# Shaping a minibinder for a ribonuclease P protein

The target is the ribonuclease P protein component of a Cloacimonadota bacterium.

Target sequence: MEEKSLQEEERRGGRNLLSLRKVNKIRKNSDFKEIFRSGKRKTGKNLTIIFIEKKGFKFGITFKKGVKSAVKRNRTKRRLTEIIRMRKELMKKDIHIVTHLSKTAIDLSFDELSGEFNHLLKDANIIE

Starting binder: SEEEEEEEKFEAGSAIMDQFDLILDIAEDNGISEEDMKPIIDAYEALVDIMEENGFNADGAILE

The two are predicted to dock like this:
Amino acid sequence: MEEKSLQEEERRGGRNLLSLRKVNKIRKNSDFKEIFRSGKRKTGKNLTIIFIEKKGFKFGITFKKGVKSAVKRNRTKRRLTEIIRMRKELMKKDIHIVTHLSKTAIDLSFDELSGEFNHLLKDANIIE
Amino acid sequence: SEEEEEEEKFEAGSAIMDQFDLILDIAEDNGISEEDMKPIIDAYEALVDIMEENGFNADGAILE
């Protein structure tokens, strides 16, 4: 195994993002609805996390109605997916979590998005 | 049923957008410039518009 720095794995992030999206992404509308209906919520300035304790690690990224454009949403999803990848080993192993993003979230810098997300994870006791 | 049709549209839209997201991600990770990717980016934006106009979920679970 290459035990190169985490920075090098981040630079190779495309393969790691692909694997995370294939294995750990929530894909069914009904699964999103279950989390929204039953989940615990922690709300920040620009994003809300909603989560349930359920076997396996699954994540979803949603946008509040009316958030445009597709390219901005893609960039925000990509950044947040990378942040999740970087934090996954620190997070609870059996959790299904949705991050619900407001219009203002798509304009955050990477550091602002990462900081708010990490704060909410800690606030929710998802990070050990 | 209506719920089954809604779920099928959600899954179809999500699957389509996942492929475009992957194309953009791979291009960026391999240093392909936005200028070289412009035709693909333009097609992506157009496809999202078409899908949304026809009731497909173009960008994941926009639930409300």
């Amino acid at each position: 195994m290459e035990e190169k720095s985490l920075q090098e794995e981040e630079r190779r992030g495309g393969r790691n993002l692909l694997s995370l999206r294939k294995v750990n992404k929530i894909r069914k509308n009904s699964d999103f609805k279950e989390i929204f209906r039953s989940g615990k919520r922690k709300t920040g300035k620009n994003l809300t996390i909603i989560f349930i304790e359920k076997k396996g690690f699954k994540f979803g990224i949603t946008f509040k109605k009316g958030v445009k454009s597709a390219v901005k949403r893609n960039r925000t999803k990509r950044r947040l997916t990378e942040i999740i990848r970087m934090r996954k080993e620190l997070m609870k192993k059996d959790i299904h979590i949705v991050t619900h993003l407001s219009k203002t979230a798509i304009d955050l810098s990477f550091d602002e998005l990462s900081g708010e997300f990490n704060h909410l994870l800690k606030d929710a006791n998802i990070i050990e | 049923s209506e719920e089954e049709e809604e779920e099928e549209k959600f899954e179809a839209g999500s699957a389509i957008m996942d492929q475009f997201d992957l194309i953009l991600d791979i291009a960026e990770d391999n240093g392909i410039s936005e200028e070289d990717m412009k035709p693909i980016i333009d097609a992506y934006e157009a496809l999202v518009d078409i899908m949304e106009e026809n009731g497909f979920n173009a960008d994941g679970a926009i639930l409300e």

All structures and effects here come from comparing computed models, not from measurements.

## The second helix and the tail

Design 1 changes binder Val48 to Trp and Asp59 to Arg. Val48 rests on target Ala70, and Asp59 forms salt bridges with target Arg73 and Lys77. With these mutations, the binder is expected to bind about as tightly, so the starting sequence remains the template. Trp48 finds no stable partner, and the binder shifts, placing Arg59 against target Phe32 and near the like-charged Arg27. New hydrogen bonds elsewhere may offset the lost bridges.

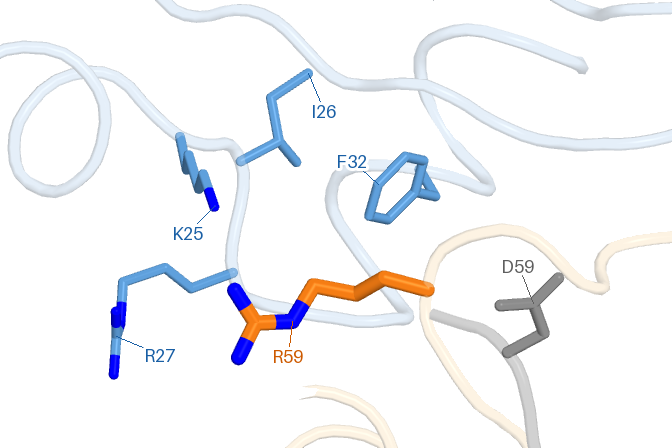
Asp59 to Arg near target Arg27 and Phe32, with the old binder overlaid on the new pose (old side chain gray, new orange, target blue). Throughout, dashed lines are the polar contacts of just the one model drawn; only those that persist from model to model count as bonds in the text.

Design 2 changes Glu45 to Tyr and Ala61 to Ser. Glu45 hydrogen-bonds to the backbone of target Val71, and Ala61 touches target Phe32. Carrying both, the binder is predicted to bind worse than the template. It cannot be placed reliably; a bulky ring at 45 or a hydroxyl at 61 could be responsible.

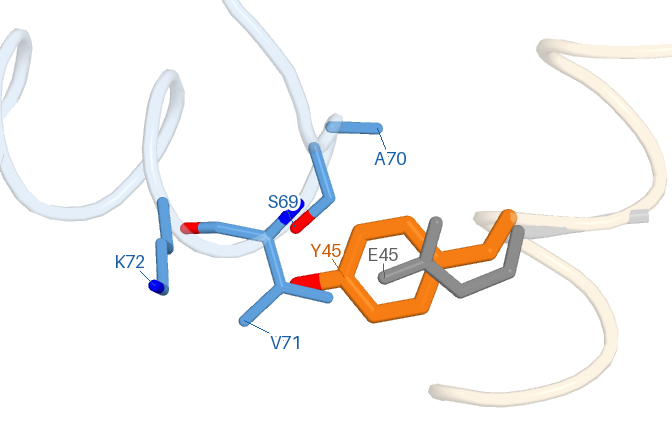
Glu45 to Tyr, overlaid on the earlier pose, near target Ala70 and Val71.

Design 3 changes Leu63, which lies against target Phe32 and Phe36, to Thr, and Glu64, which grazes target Lys65, to Lys. Modelled binding is likely on par with the template, which stays. Thr63 keeps the Phe36 contact and Lys64 has no lasting partner. Binder Ile62 takes over Phe32, perhaps compensating for the smaller side chain.

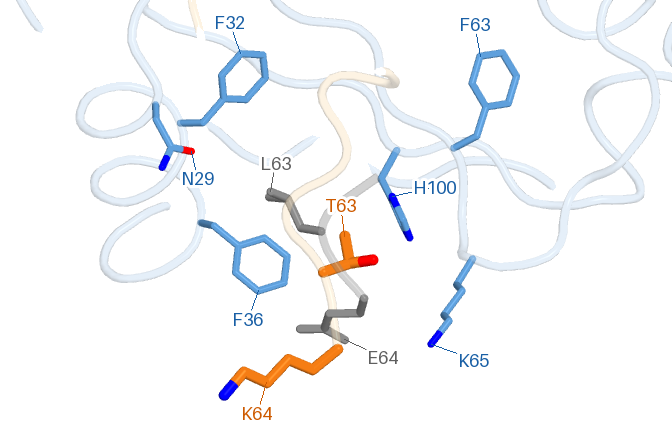
Leu63 to Thr and Glu64 to Lys, near target Phe32, Phe36 and Lys65.

## The first helix and its neighbours

Design 4 changes Asp21 to Asn and Glu28 to Ile. Asp21 engages target Asn74 and Lys77, while Glu28 pairs with target Arg78. In silico, the mutations should lower affinity. No dependable pose emerges, plausibly because two negative charges are withdrawn from a strongly basic target helix.

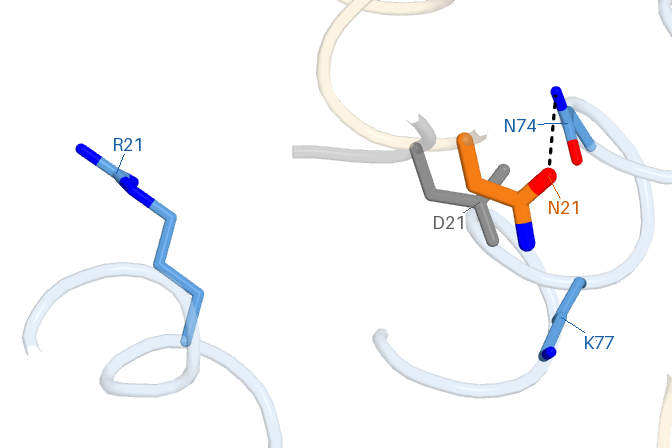
Asp21 to Asn, near target Arg21, Asn74 and Lys77.

Design 5 changes the same Asp21 to Ile, and Leu63, on the target's two phenylalanines, to Ile. In the model, this seems to hurt binding, and the pose is again uncertain. Since position 63 tolerated threonine, suspicion falls on losing the aspartate, although neither mutation is tested alone.

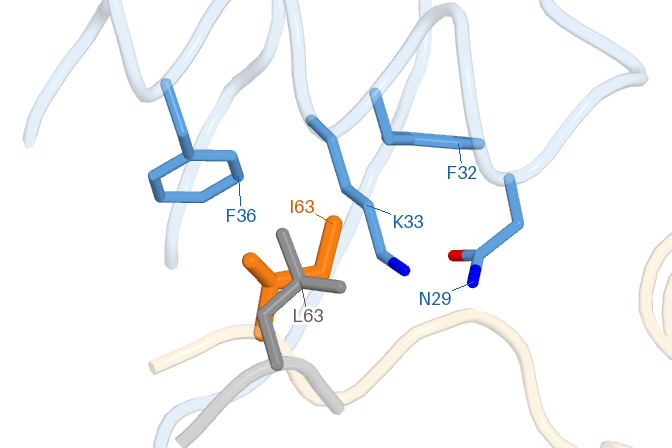
Leu63 to Ile, near target Phe32 and Phe36.

Design 6 changes Leu22, which touches target Leu18, to Glu, and Glu45, beside target Val71, to Tyr. With this pair, the binder is expected to bind less tightly. Its placement is unresolved. Both designs with Tyr45 lose ground, suggesting a poor fit for the ring, though a charge replacing a hydrophobic contact at 22 may also cost something.

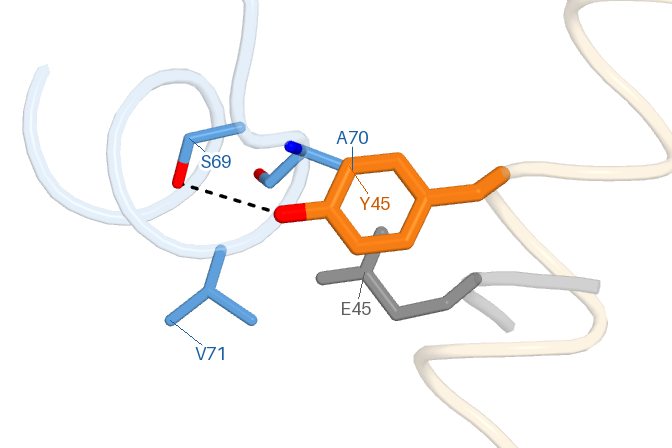
Glu45 to Tyr, near target Ser69, Ala70 and Val71.

Design 7 changes Leu22 to Ile and Leu63 to Phe, altering the contacts with target Leu18 and with Phe32 and Phe36, respectively. The predicted binding resembles the template's, and neither mutation is kept. Ile22 loses its contact, while Phe63 additionally reaches target Lys33 and Thr62. Touching more of the target does not necessarily improve a design.

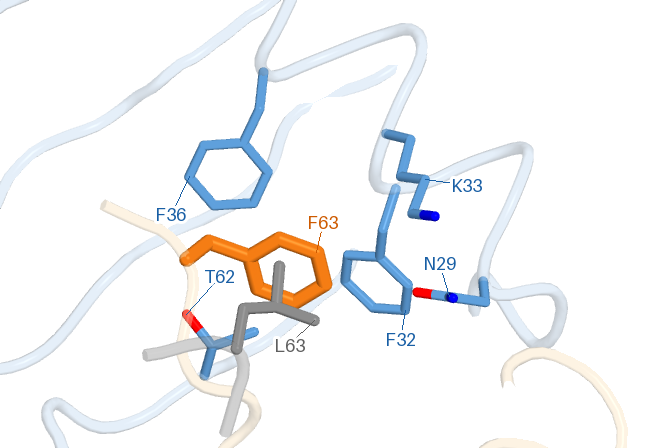
Leu63 to Phe, among target Phe32, Lys33, Phe36 and Thr62.

Design 8 changes Asp18 to Val and Asp59 to Glu. Asp18 bridges target Lys25 and Arg27, and Asp59 bridges target Arg73 and Lys77. The modelled binder is likely looser than the template and has no trustworthy pose. Position 59 accommodated even a charge reversal, so removing the charge at 18 is the likelier cause.

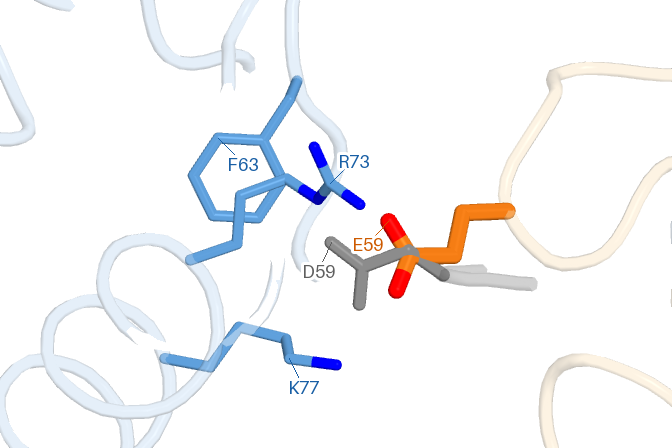
Asp59 to Glu, overlaid on the earlier pose, near target Arg73 and Lys77.

Design 9 changes Asp18, partner of target Lys25 and Arg27, to Glu, and Glu45, on target Val71, to Asn. In silico, these should raise affinity, and the design becomes the template. Glu18 retains both salt bridges, and Asn45 meets target Lys68. The binder shifts, bringing its Leu24 onto target Ala70 and adding hydrogen bonds from its Asp21 and Asp25 to target Asn74. A longer acid at 18 and a smaller residue at 45 may together permit this seating.

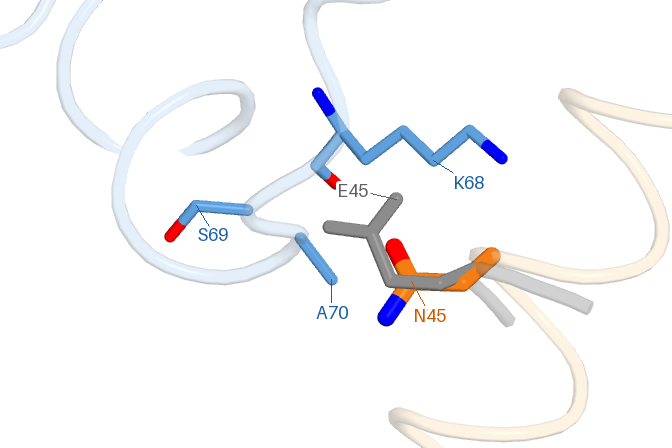
Glu45 to Asn near target Lys68, Ser69 and Ala70, with the old binder overlaid on the new pose.

## Contacts along the target's strand and loops

Design 10 changes Ile41 to Ala and Asn57 to Ser. Ile41 covers target Ala70 and Val71, and Asn57 hydrogen-bonds to the backbone of target Phe63. The pair seems to help predicted binding, and both enter the template. Ala41 only brushes Ala70, and Ser57 makes slight contact with target Thr62 and Phe63. These sparser contacts do not explain the gain.

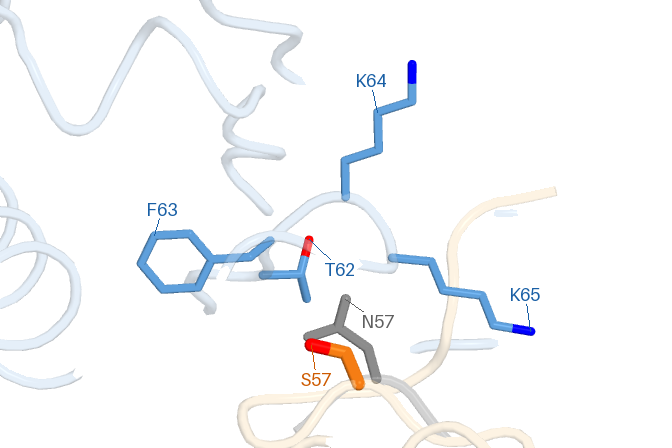
Asn57 to Ser, near target Thr62 and Phe63.

Design 11 returns Glu18 to Asp and changes Asp49 to Trp. Glu18 pairs with target Lys25 and Arg27, and Asp49 with target Lys68. With these mutations, the binder is expected to bind far less tightly. Asp18 keeps both bridges, but Trp49 merely leans on Lys68, and binder Tyr44 loses target Arg73. The lost charge pair may matter, as may the shorter reach at 18.

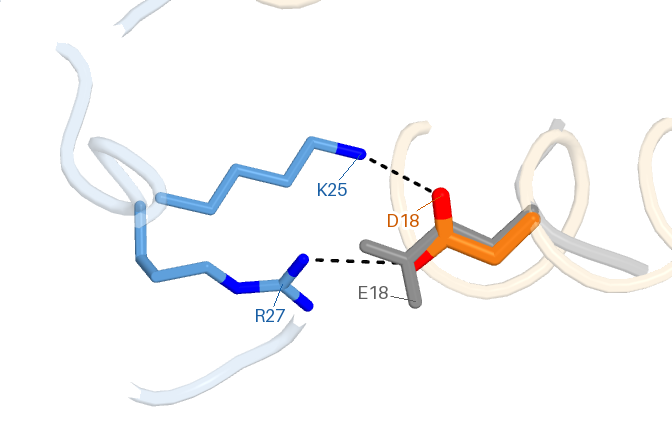
Glu18 to Asp, near target Lys25 and Arg27.

Design 12 changes Ala61 to Gly and Ile62 to Pro. Ala61 sits against target Phe32 and Phe36, while Ile62 only skims target Phe36 and Lys65. Carrying both, the binder is predicted to bind better, and becomes the template. The Gly61 backbone hydrogen-bonds to target Asn29, Pro62 settles on Phe36, and binder Ser57, Asp59 and Gly60 engage target Thr62. Flexible glycine beside rigid proline probably lets the tail bend to follow this surface.

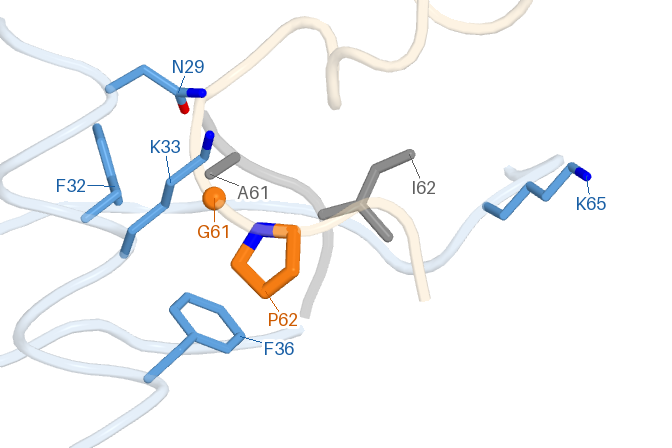
Ala61 to Gly and Ile62 to Pro, near target Asn29, Phe32 and Phe36.

Design 13 changes Met17, at the fringe of target Arg73, to Glu, and Gly61, bonded to target Asn29, to Asn. Modelled binding is likely much looser than the template's. Glu17 gains a salt bridge to target Lys77, but Asn61 loses the Asn29 bond, and the shifted binder gives up contacts with target Arg73 and Lys68. A side chain at 61 may disrupt the tail's bend.

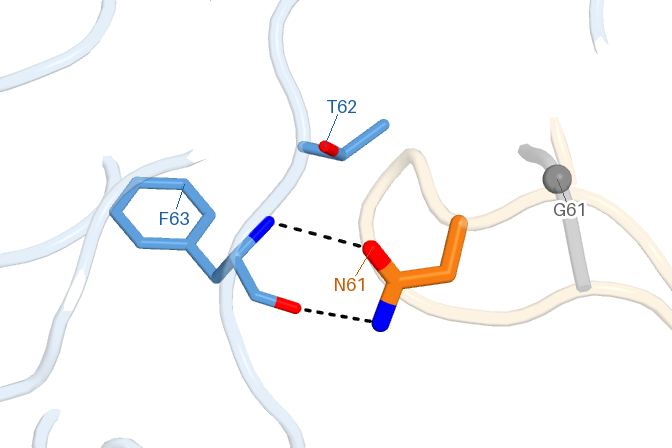
Gly61 to Asn near target Thr62 and Phe63, with the old binder overlaid on the new pose.

## The basic patches and the tail

Design 14 changes Phe10, which lies on target Lys28 and Asn29, to Tyr, and Glu18, paired with target Arg27, to Arg. In silico, affinity should fall sharply. No reliable complex is found. Repulsion between Arg18 and the target's basic loop is a reasonable explanation, although the added hydroxyl cannot be excluded.

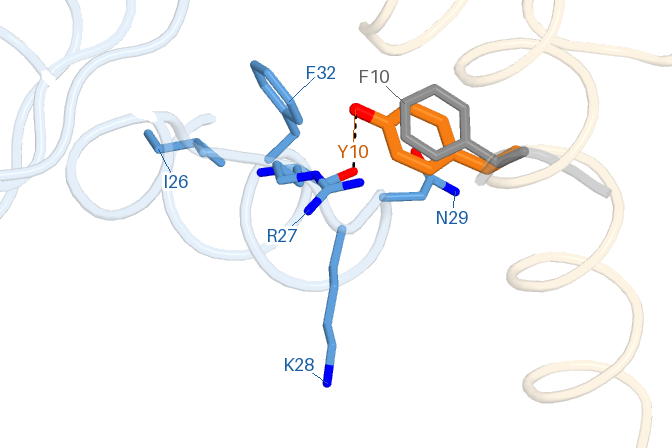
Phe10 to Tyr, near target Arg27, Lys28 and Asn29.

Design 15 changes Asp29, paired with target Arg78, to Ser, and Gly61, bonded to target Asn29, to Asp. The mutations seem to hurt modelled binding severely, leaving the pose undetermined. They remove a salt-bridging acid and again put a side chain at 61; either could account for the loss.

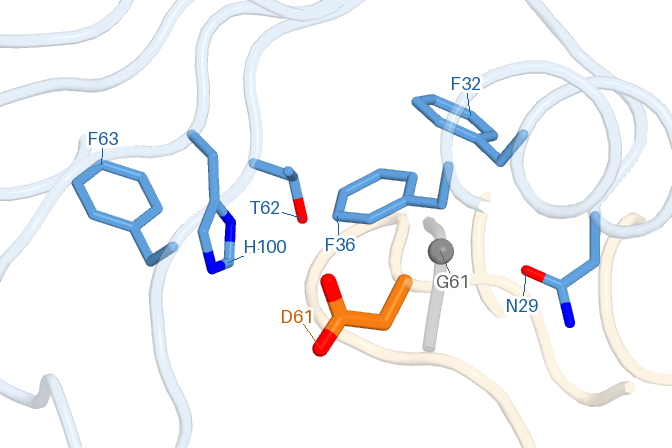
Gly61 to Asp, overlaid on the earlier pose, near target Asn29, Phe32 and Thr62.

Design 16 changes Phe20, which has no consistent target contact, to Leu, and returns Ala41, lightly touching target Ala70, to Ile. With both, the binder is expected to bind more tightly, and they are carried forward. Ile41 again covers target Ala70 and Val71, and binder Val48 reaches target Arg73. Leu20 has no stable partner but might alter the binder's internal packing. Because an earlier gain accompanied the opposite mutation at 41, isoleucine cannot take sole credit.

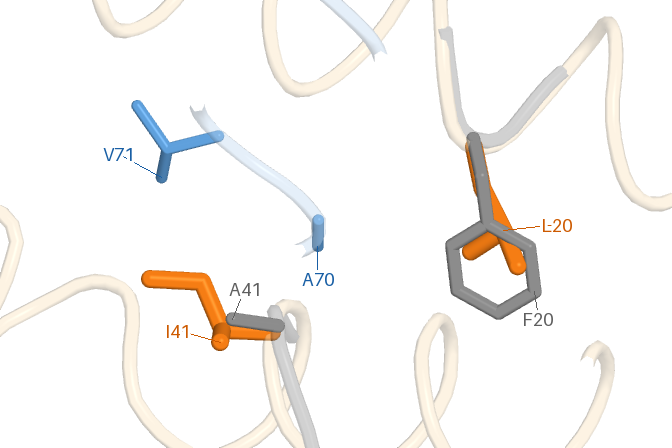
Ala41 to Ile and Phe20 to Leu, with target Ala70 and Val71.

Design 17 changes Asn54 and Ser57 both to Leu. Asn54 has no regular target partner, while Ser57 hydrogen-bonds to target Thr62. Carrying the leucines, the binder is predicted to bind far worse. Its position is uncertain, but a leucine side chain cannot supply serine's hydrogen bond and may crowd the loop.

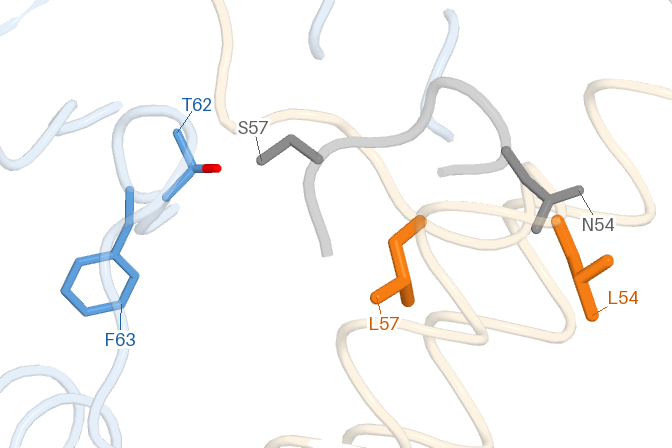
Ser57 to Leu and Asn54 to Leu, overlaid on the earlier pose, with target Thr62 and Phe63.

Design 18 changes Glu28, which bridges target Arg75 and Arg78, to Asp, and Ser57, bonded to target Thr62, to Leu. The modelled binder is likely far looser. In a shifted pose, Asp28 reaches only Arg78, Leu57 finds no lasting contact, and binder Tyr44 loses target Arg73 and Lys77. Leu57 features in two large losses, making it suspect, though the shorter acid may contribute.

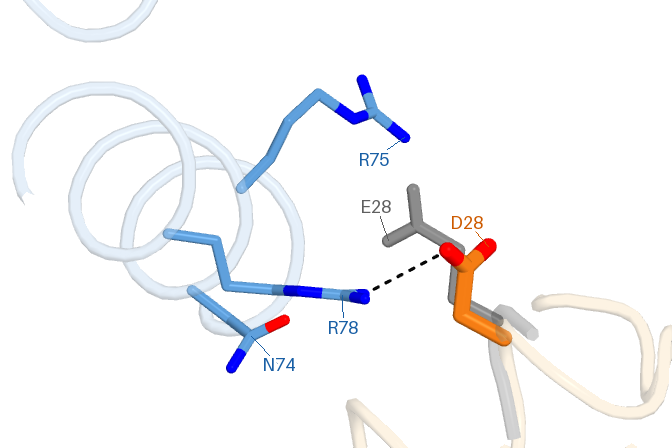
Glu28 to Asp, near target Asn74, Arg75 and Arg78.

Design 19 changes Val48, against target Arg73, to Ser, and Glu64, whose backbone bonds to that of target Lys65, to Tyr. In silico, the pair should lower affinity, so the template stands. Tyr64 moves onto target Phe36, while both Ser48 and binder Tyr44 lack contact with Arg73. The new aromatic contact apparently does not repay these losses.

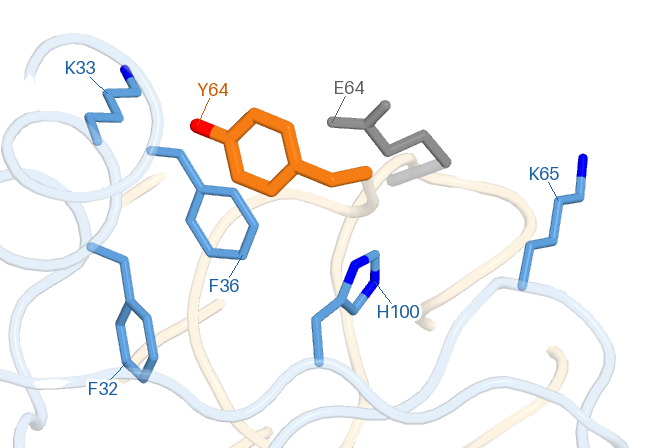
Glu64 to Tyr, near target Phe36 and Lys65.

## The interface as a whole

Design 16 is the best overall, with far better predicted binding than the start and a confidently modelled interface. It carries Glu18, Leu20, Asn45, Ser57, Gly61 and Pro62.

Final binder: SEEEEEEEKFEAGSAIMEQLDLILDIAEDNGISEEDMKPIIDAYNALVDIMEENGFSADGGPLE

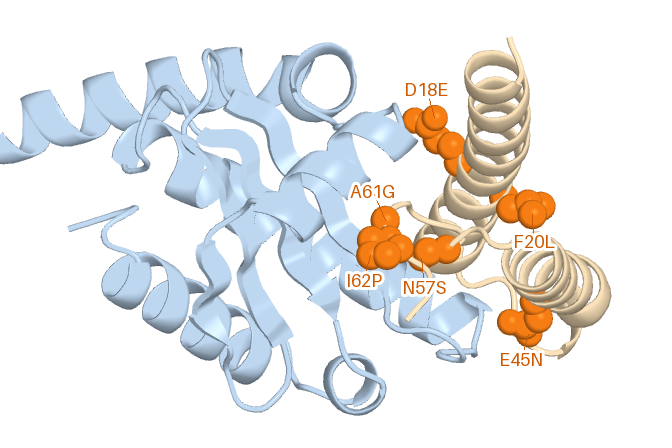
The final complex, with the target pale blue, the binder pale orange and side chains that differ from the start as orange spheres.

The predictions favor an acidic first helix on the binder: Glu18 facing target Arg27, Asp21 at target Asn74 and Lys77, and Asp25, Glu28 and Asp29 around target Arg78. Beside these charges, binder Leu24, Ile41 and Tyr44 cover target Ala70, and Val48 lies on target Arg73. Compact, polar Asn45 bonds to the Ala70 backbone, and Asp49 pairs with target Lys68.

In the binder's tail, they favor a small hydrogen-bonding residue at 57 for target Thr62, glycine at 61 for target Asn29, and proline at 62 against target Phe36. Positions 59 and 63 appear more forgiving, at least in the starting design.

Although mutations are only tested in pairs, the predictions argue against removing or reversing the first helix's negative charges, placing aromatic rings at 45 or 49, putting leucine at 57, or giving position 61 a polar side chain.